User: The target is a TonB C-terminal domain-containing protein from Sphingobacteriaceae.

Target sequence: MKRLLILPTLLFILMAGSLTSKAQKIYDFVSVDKIPEYPGGIKKFYEYLGKNIKYPDVAKKNKTQGKVWLSFIVERDGHLNDVEVIRGLTKETDKEAVRVLSASPKWNAGVIKGKPVRVKYNINVNFSQS

Starting minibinder: SLEIIMKIIKTMIDTIQVSKELDNEIEEIKRKNPPGYEKAEAEIKLLKTMKMNDIIHKTEYILALRKEL

Predicted complex (target, then binder):
Amino acid sequence: MKRLLILPTLLFILMAGSLTSKAQKIYDFVSVDKIPEYPGGIKKFYEYLGKNIKYPDVAKKNKTQGKVWLSFIVERDGHLNDVEVIRGLTKETDKEAVRVLSASPKWNAGVIKGKPVRVKYNINVNFSQS
Amino acid sequence: SLEIIMKIIKTMIDTIQVSKELDNEIEEIKRKNPPGYEKAEAEIKLLKTMKMNDIIHKTEYILALRKEL
Repeated sequence: MKRLLILPTLLFILMAGSLTSKAQKIYDFVSVDKIPEYPGGIKKFYEYLGKNIKYPDVAKKNKTQGKVWLSFIVERDGHLNDVEVIRGLTKETDKEAVRVLSASPKWNAGVIKGKPVRVKYNINVNFSQS
Repeated sequence: SLEIIMKIIKTMIDTIQVSKELDNEIEEIKRKNPPGYEKAEAEIKLLKTMKMNDIIHKTEYILALRKEL
């Protein structure tokens, strides 16, 4: 009798432990002490983009130029998550902007009081043929 | 070098152009919507955040380029 009750009690404790987990807050980048940063700073990020953007053939033919604006979360370990287009240019350039940003190495996380936090961030990816 | 100086100038011009374009969009939203409309105010806040972010990044880039002069 008592041994048959141990298994349901243990399962309940395991499930209760899972239910007490809570999602980590996501901060706006204006609210943090240090904003997220590509390793080595913005100049290194622009060099990364210049080396890794694959200008879509359709965009080349149409002489498409402009900016794709992206929103994303910089996680506490610096990986990028939930990459979304906020302001698009074309379907093809938008897809490439998401690809190249998602392929980025880990960033330096945003910081509040010396501790890494999750930060909602924005960037634009420029498509220029010059 | 001349190449670095030209990159600085191009970045300064781009920063001004982006700021102007975002300001124009903010003003258009204000003209098309009554004051206090929640969705319009959220859109305006997003555009202001995008503008601030672009200025921060372009300023940091210009400072990095200046160190190479």

Every structure and every effect on binding here comes from computation rather than experiment.

Is binding predicted to be tighter or looser after Lys10→Arg in the binder?

Expert: Neither, really, so the starting sequence remains the working design. Lys10, in the first helix, only grazes the target's Ser130, and arginine finds no lasting contact.

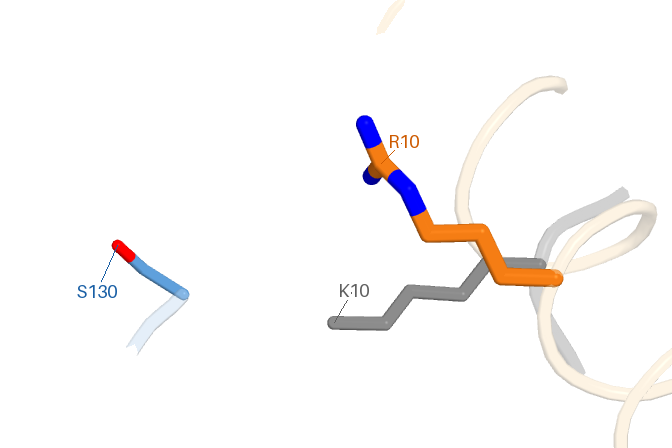
Lys10→Arg near the target's Ser130, with the old side chain gray, the new one orange and target residues blue. Each close-up shows one of several predicted models, with close polar atoms joined by dashes; the text counts only contacts that most of the models share.

User: Is the variant with Met50→Ala, Ile56→Leu and Leu65→Phe expected to bind worse?

Expert: Yes, far worse in the prediction, and it is dropped. All three sit in the second helix. Met50 rests against the target's Trp69, while Ile56 and Leu65 hardly reach the target. The variant has no reliable docked position, and this comparison cannot separate the substitutions.

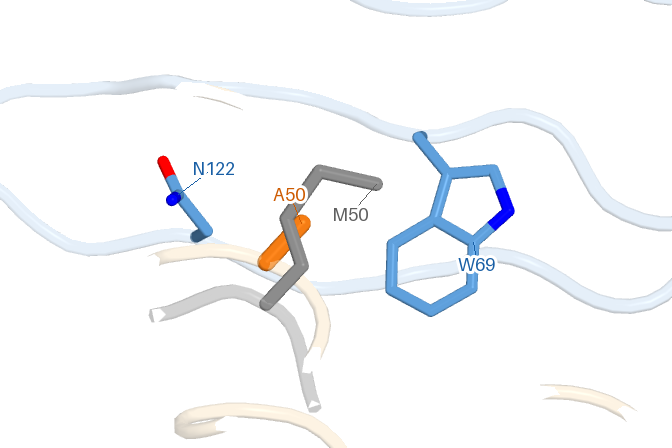
Met50→Ala with the target's Trp69 and Asn122.

User: Does Glu25→Gln retain, exceed or fall short of the working design's predicted binding?

Expert: It exceeds it and becomes the working design. The first-helix salt bridge to the target's Arg87 turns into a hydrogen bond, and the binder's Asn53 gains hydrogen bonds to the target's Tyr121 and Asn122. Giving up a charge pair is not an obvious benefit, so the gain may come from a small adjustment in how the binder sits.

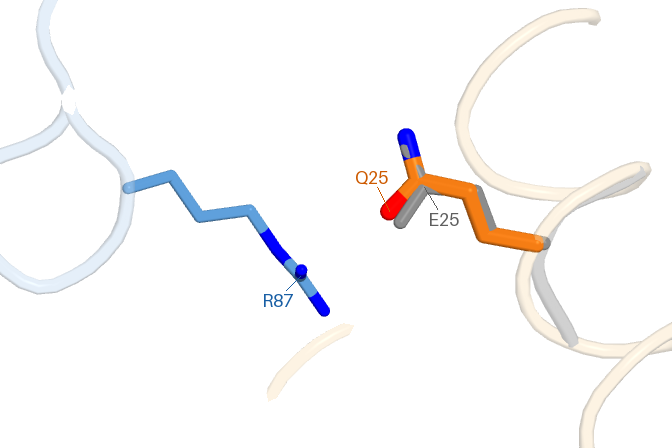
Glu25→Gln beside the target's Arg87.

User: Tell me whether Met50→Ala alone gains or loses predicted affinity.

Expert: It loses a great deal. In the working design, Met50 lies against the target's Trp69 and Ile86; with alanine, the complex cannot be modelled with confidence. A methyl group probably leaves that hydrophobic patch unfilled, which could also account for the earlier triple variant.

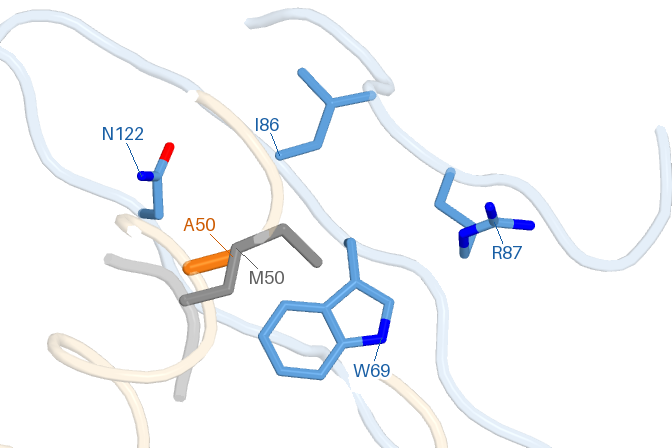
Met50→Ala among the target's Trp69, Ile86, Arg87 and Asn122.

User: Is modelled binding worse or better with Asn53→Met?

Expert: Better, and methionine is carried forward. Asn53, in the second helix, touches the target's Phe29, Tyr121 and Asn122 and hydrogen-bonds to the latter two. Methionine keeps these neighbors without the hydrogen bonds, and the binder's Gln25 also loses its bond to the target's Arg87. Nonpolar contact with the aromatic rings seems to be worth more than those polar links.

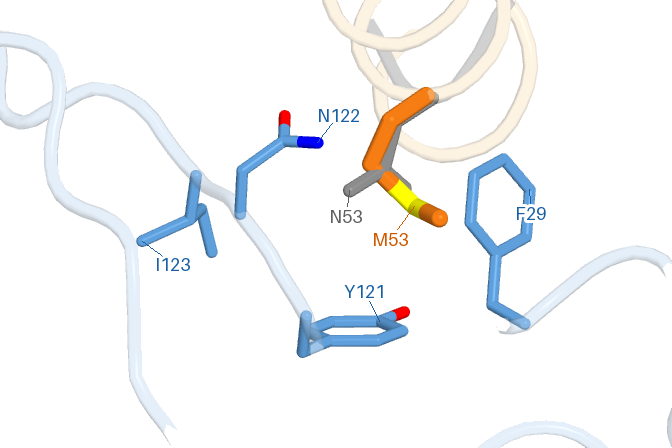
Asn53→Met with the target's Phe29, Tyr121, Asn122 and Ile123.

User: Label the variant with Leu2→Glu, Thr49→Asp and Met53→Leu as a predicted gain, loss or neutral.

Expert: A gain, and all three enter the working design. Position 2 has no stable target contact before or after. Asp49 keeps threonine's contact with the target's Phe29 but brings a negative charge near its Asp28, normally a drawback. Leu53 meets the same residues as methionine and may fit them more snugly, though no single substitution can take the credit.

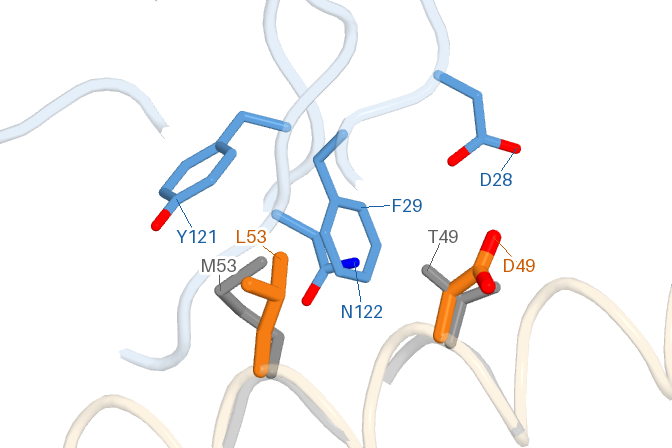
Met53→Leu and Thr49→Asp with the target's Asp28, Phe29, Tyr121 and Asn122.

User: Tighter or looser predicted binding after Met52→Ser?

Expert: About the same, so Met52 stays. It covers the target's Phe29 and Val30 from the second helix, whereas serine only brushes Phe29. The binder's Lys58 also loses touch with the target's Tyr46. These contacts appear to be dispensable here.

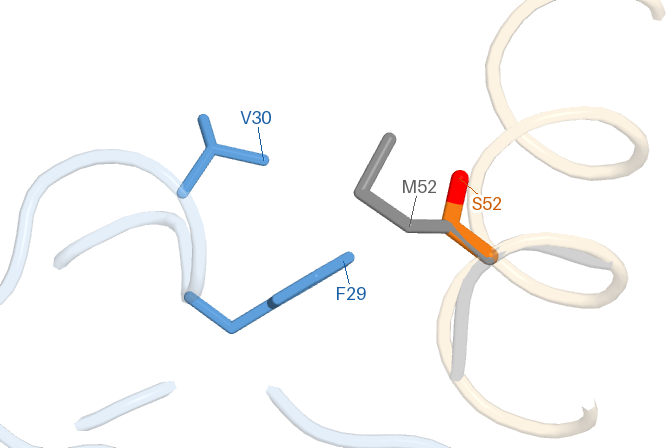
Met52→Ser next to the target's Phe29 and Val30.

User: Is the Met50→Phe variant expected to bind worse?

Expert: Yes, the prediction is much worse. Methionine's fit against the target's Trp69 and Ile86 gives way to an uncertain placement of the whole binder. With alanine also disfavored, the site seems to need a side chain that is long enough to fill it yet slimmer and more flexible than a ring.

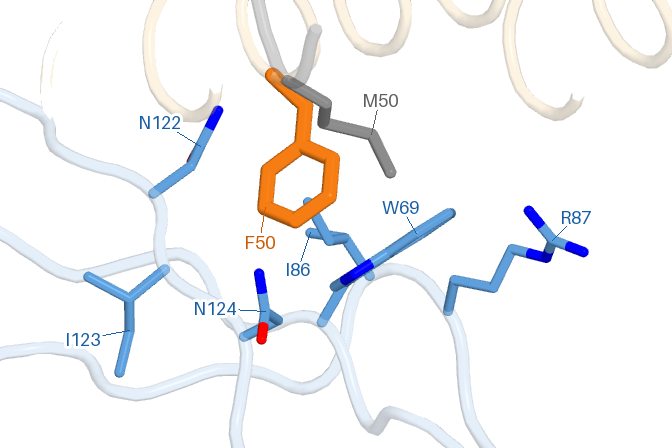
Met50→Phe with the target's Trp69, Ile86, Arg87 and Asn122 to Asn124.

User: Does Ala64→Arg retain, exceed or fall short of the working design's modelled binding?

Expert: It roughly retains it and is not adopted. Like alanine, arginine lies against the target's Lys43 late in the second helix, and it adds a hydrogen bond to the backbone of the target's Gly40. Meanwhile, the binder's Leu22 slips off the target's Trp69, which may offset any benefit.

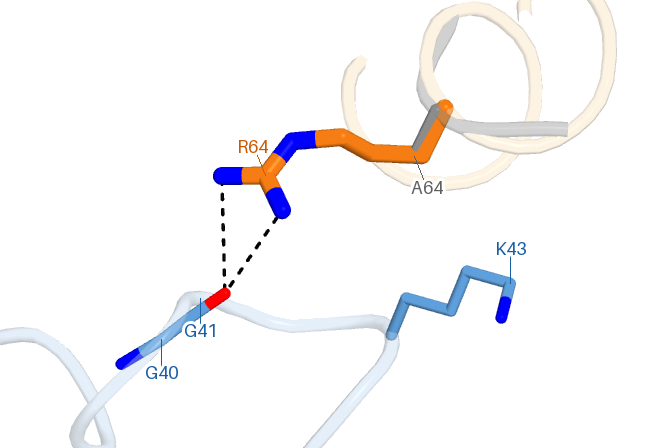
Ala64→Arg near the target's Gly40, Gly41 and Lys43.

User: Do Leu53→Phe, His57→Tyr and Glu60→Gln together gain or lose predicted affinity?

Expert: They lose heavily, and no dependable complex emerges. Besides Leu53's aromatic contacts, the working design has His57 nestled against the target's Ile42, Tyr121 and Ile123, with a hydrogen bond to Tyr121. Glu60 bonds to the backbone of Ile42, despite the target's like-charged Glu37 nearby. Larger rings may crowd this stretch, but the cause is not isolated.

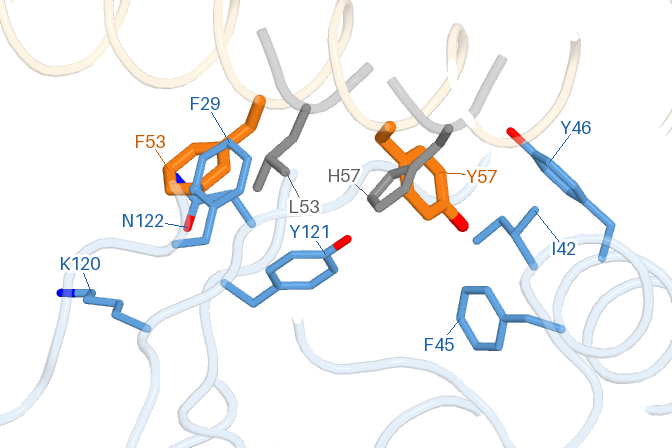
His57→Tyr and Leu53→Phe with target residues including Phe29, Ile42, Tyr121 and Asn122.

User: Is predicted binding worse or better with Leu22→Ala?

Expert: Far worse. Leu22 reaches from the first helix to the target's Trp69, and with alanine the binder has no convincing placement. The arginine variant loses this contact at no net cost, so leucine's bulk may also matter for holding the binder's helices together.

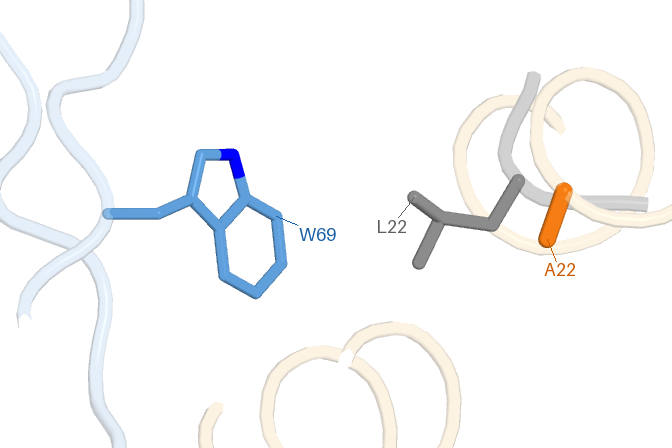
Leu22→Ala by the target's Trp69, with the variant laid onto the earlier design's pose.

User: Would you label Leu53→Tyr a predicted gain, loss or neutral?

Expert: A large loss. Tyrosine still meets the target's Phe29, Tyr121 and Asn122, and even hydrogen-bonds to the backbone of its Lys120. However, the binder's Leu22 loses the target's Trp69, and Met52 loses the target's Val30. The ring is probably too bulky for the site and shifts the binder.

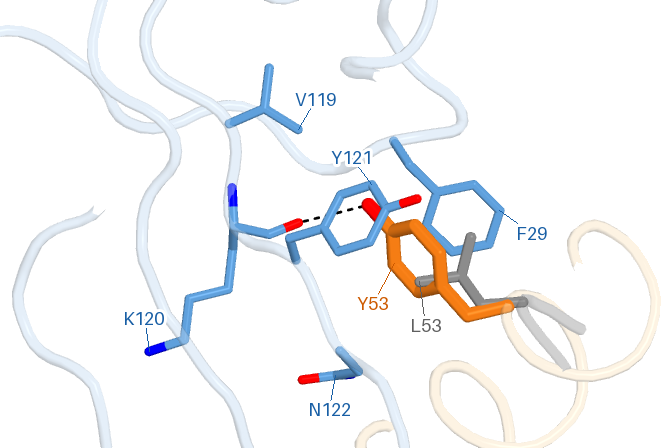
Leu53→Tyr with the target's Phe29, Val119, Lys120, Tyr121 and Asn122.

User: Is the model's binding tighter or looser after Lys10→Phe?

Expert: Neither, really, and lysine stays. Neither side chain holds a steady contact with the target. Together with the arginine result, this suggests position 10 lies outside the useful interface.

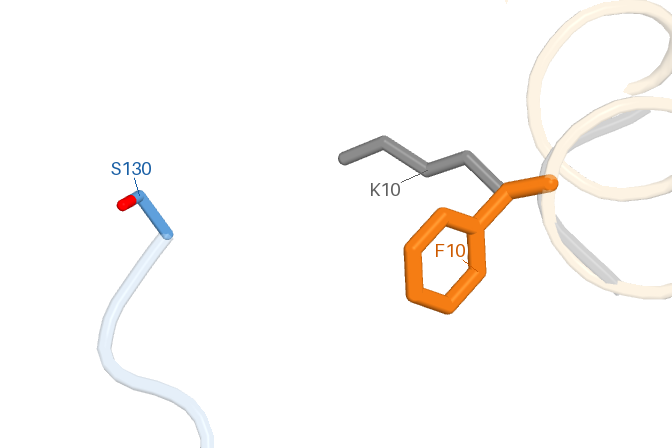
Lys10→Phe near the target's Ser130.

User: Is the variant with Val18→Thr, Glu43→Leu and Asp49→Glu predicted to bind worse?

Expert: Yes, far worse, with no trustworthy bound arrangement. Val18, in the first helix, sits against the target's Lys67 and Trp69, and threonine would put a hydroxyl into that nonpolar contact. The binder's Glu43 has no steady target partner, while Glu49 would lengthen an acidic side chain already close to the target's Asp28. Any of them could contribute.

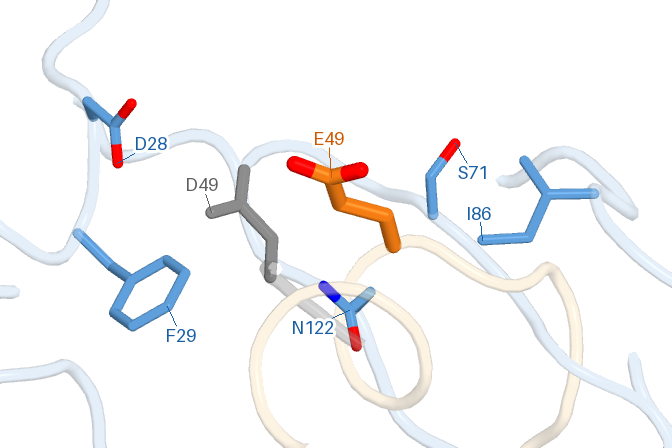
Asp49→Glu with target residues including Asp28, Phe29 and Asn122, the variant laid onto the earlier design's pose.

User: Do Lys10→Glu, Asp49→Glu and Glu68→Leu retain, exceed or fall short of the working design's predicted binding?

Expert: They fall far short, and the binder's position is again uncertain. Lys10 has no lasting target contact, but leucine at 68 cannot keep the salt bridge to the target's Lys43. Asp49→Glu now appears in two much weaker predictions, which makes it a suspect, although it is never tested alone.

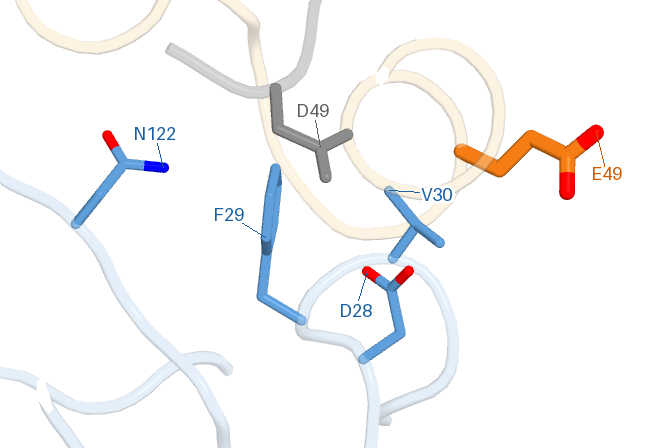
Asp49→Glu with the target's Asp28, Phe29, Val30 and Asn122, the variant laid onto the earlier design's pose.

User: Tell me whether the variant with Glu43→Asp, Lys45→Arg and Lys58→Ala gains or loses predicted affinity.

Expert: It loses a lot and cannot be docked reliably. In the working design's second helix, Glu43 has no stable target contact, Lys45 forms a salt bridge with the target's Asp28, and Lys58 leans on the target's Tyr46, near its like-charged Lys67. Arginine keeps the charge at 45 and alanine removes a possible repulsion along with the Tyr46 contact, so the contacts do not readily explain so large a drop.

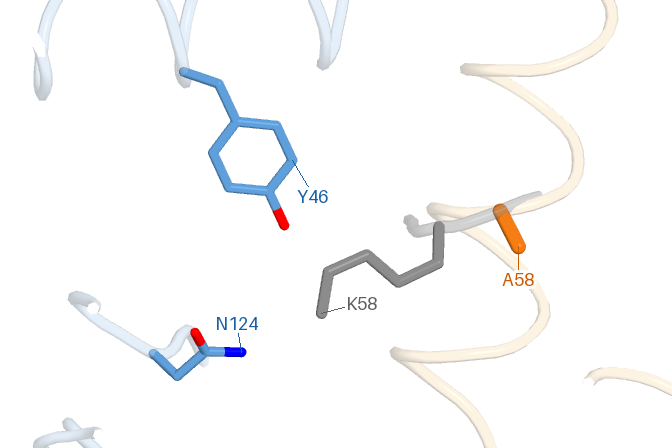
Lys58→Ala with the target's Tyr46 and Asn124.

User: Which design is best overall?

Expert: The one carrying Leu2→Glu, Glu25→Gln, Thr49→Asp and Asn53→Leu. It is predicted to bind far better than the start, with a confidently modelled interface.

Its sequence is: SEEIIMKIIKTMIDTIQVSKELDNQIEEIKRKNPPGYEKAEAEIKLLKDMKMLDIIHKTEYILALRKEL

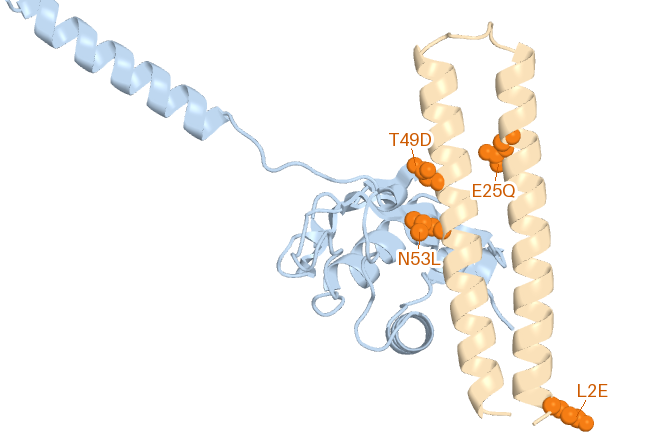
The whole final complex, with the target pale blue, the binder pale orange and side chains that differ from the start as orange spheres.

User: What does this target want from a binder?

Expert: The predictions favor well-fitted nonpolar side chains against its exposed aromatic residues. On the binder, that means methionine at 50 against the target's Trp69 and Ile86, leucine at 22 beside Trp69, and leucine or methionine at 53 against Phe29, Tyr121 and Asn122. They disfavor alanine at 22 or 50, phenylalanine at 50 and tyrosine at 53.

Around that core, the best model has the binder's Val18 and Asp54 on the target's Trp69, His57 on its Tyr121, and Tyr61 on its Tyr46. The binder's Asp14, Lys45 and Glu68 form salt bridges with the target's Lys67, Asp28 and Lys43, respectively. These are sensible to keep, though none is tested individually, and glutamate at 49 deserves caution.

Glutamine is favored over glutamate at binder position 25, while 10, 52 and 64 tolerate the substitutions tried. Overall, the predictions reward a close hydrophobic fit more consistently than an added hydrogen bond.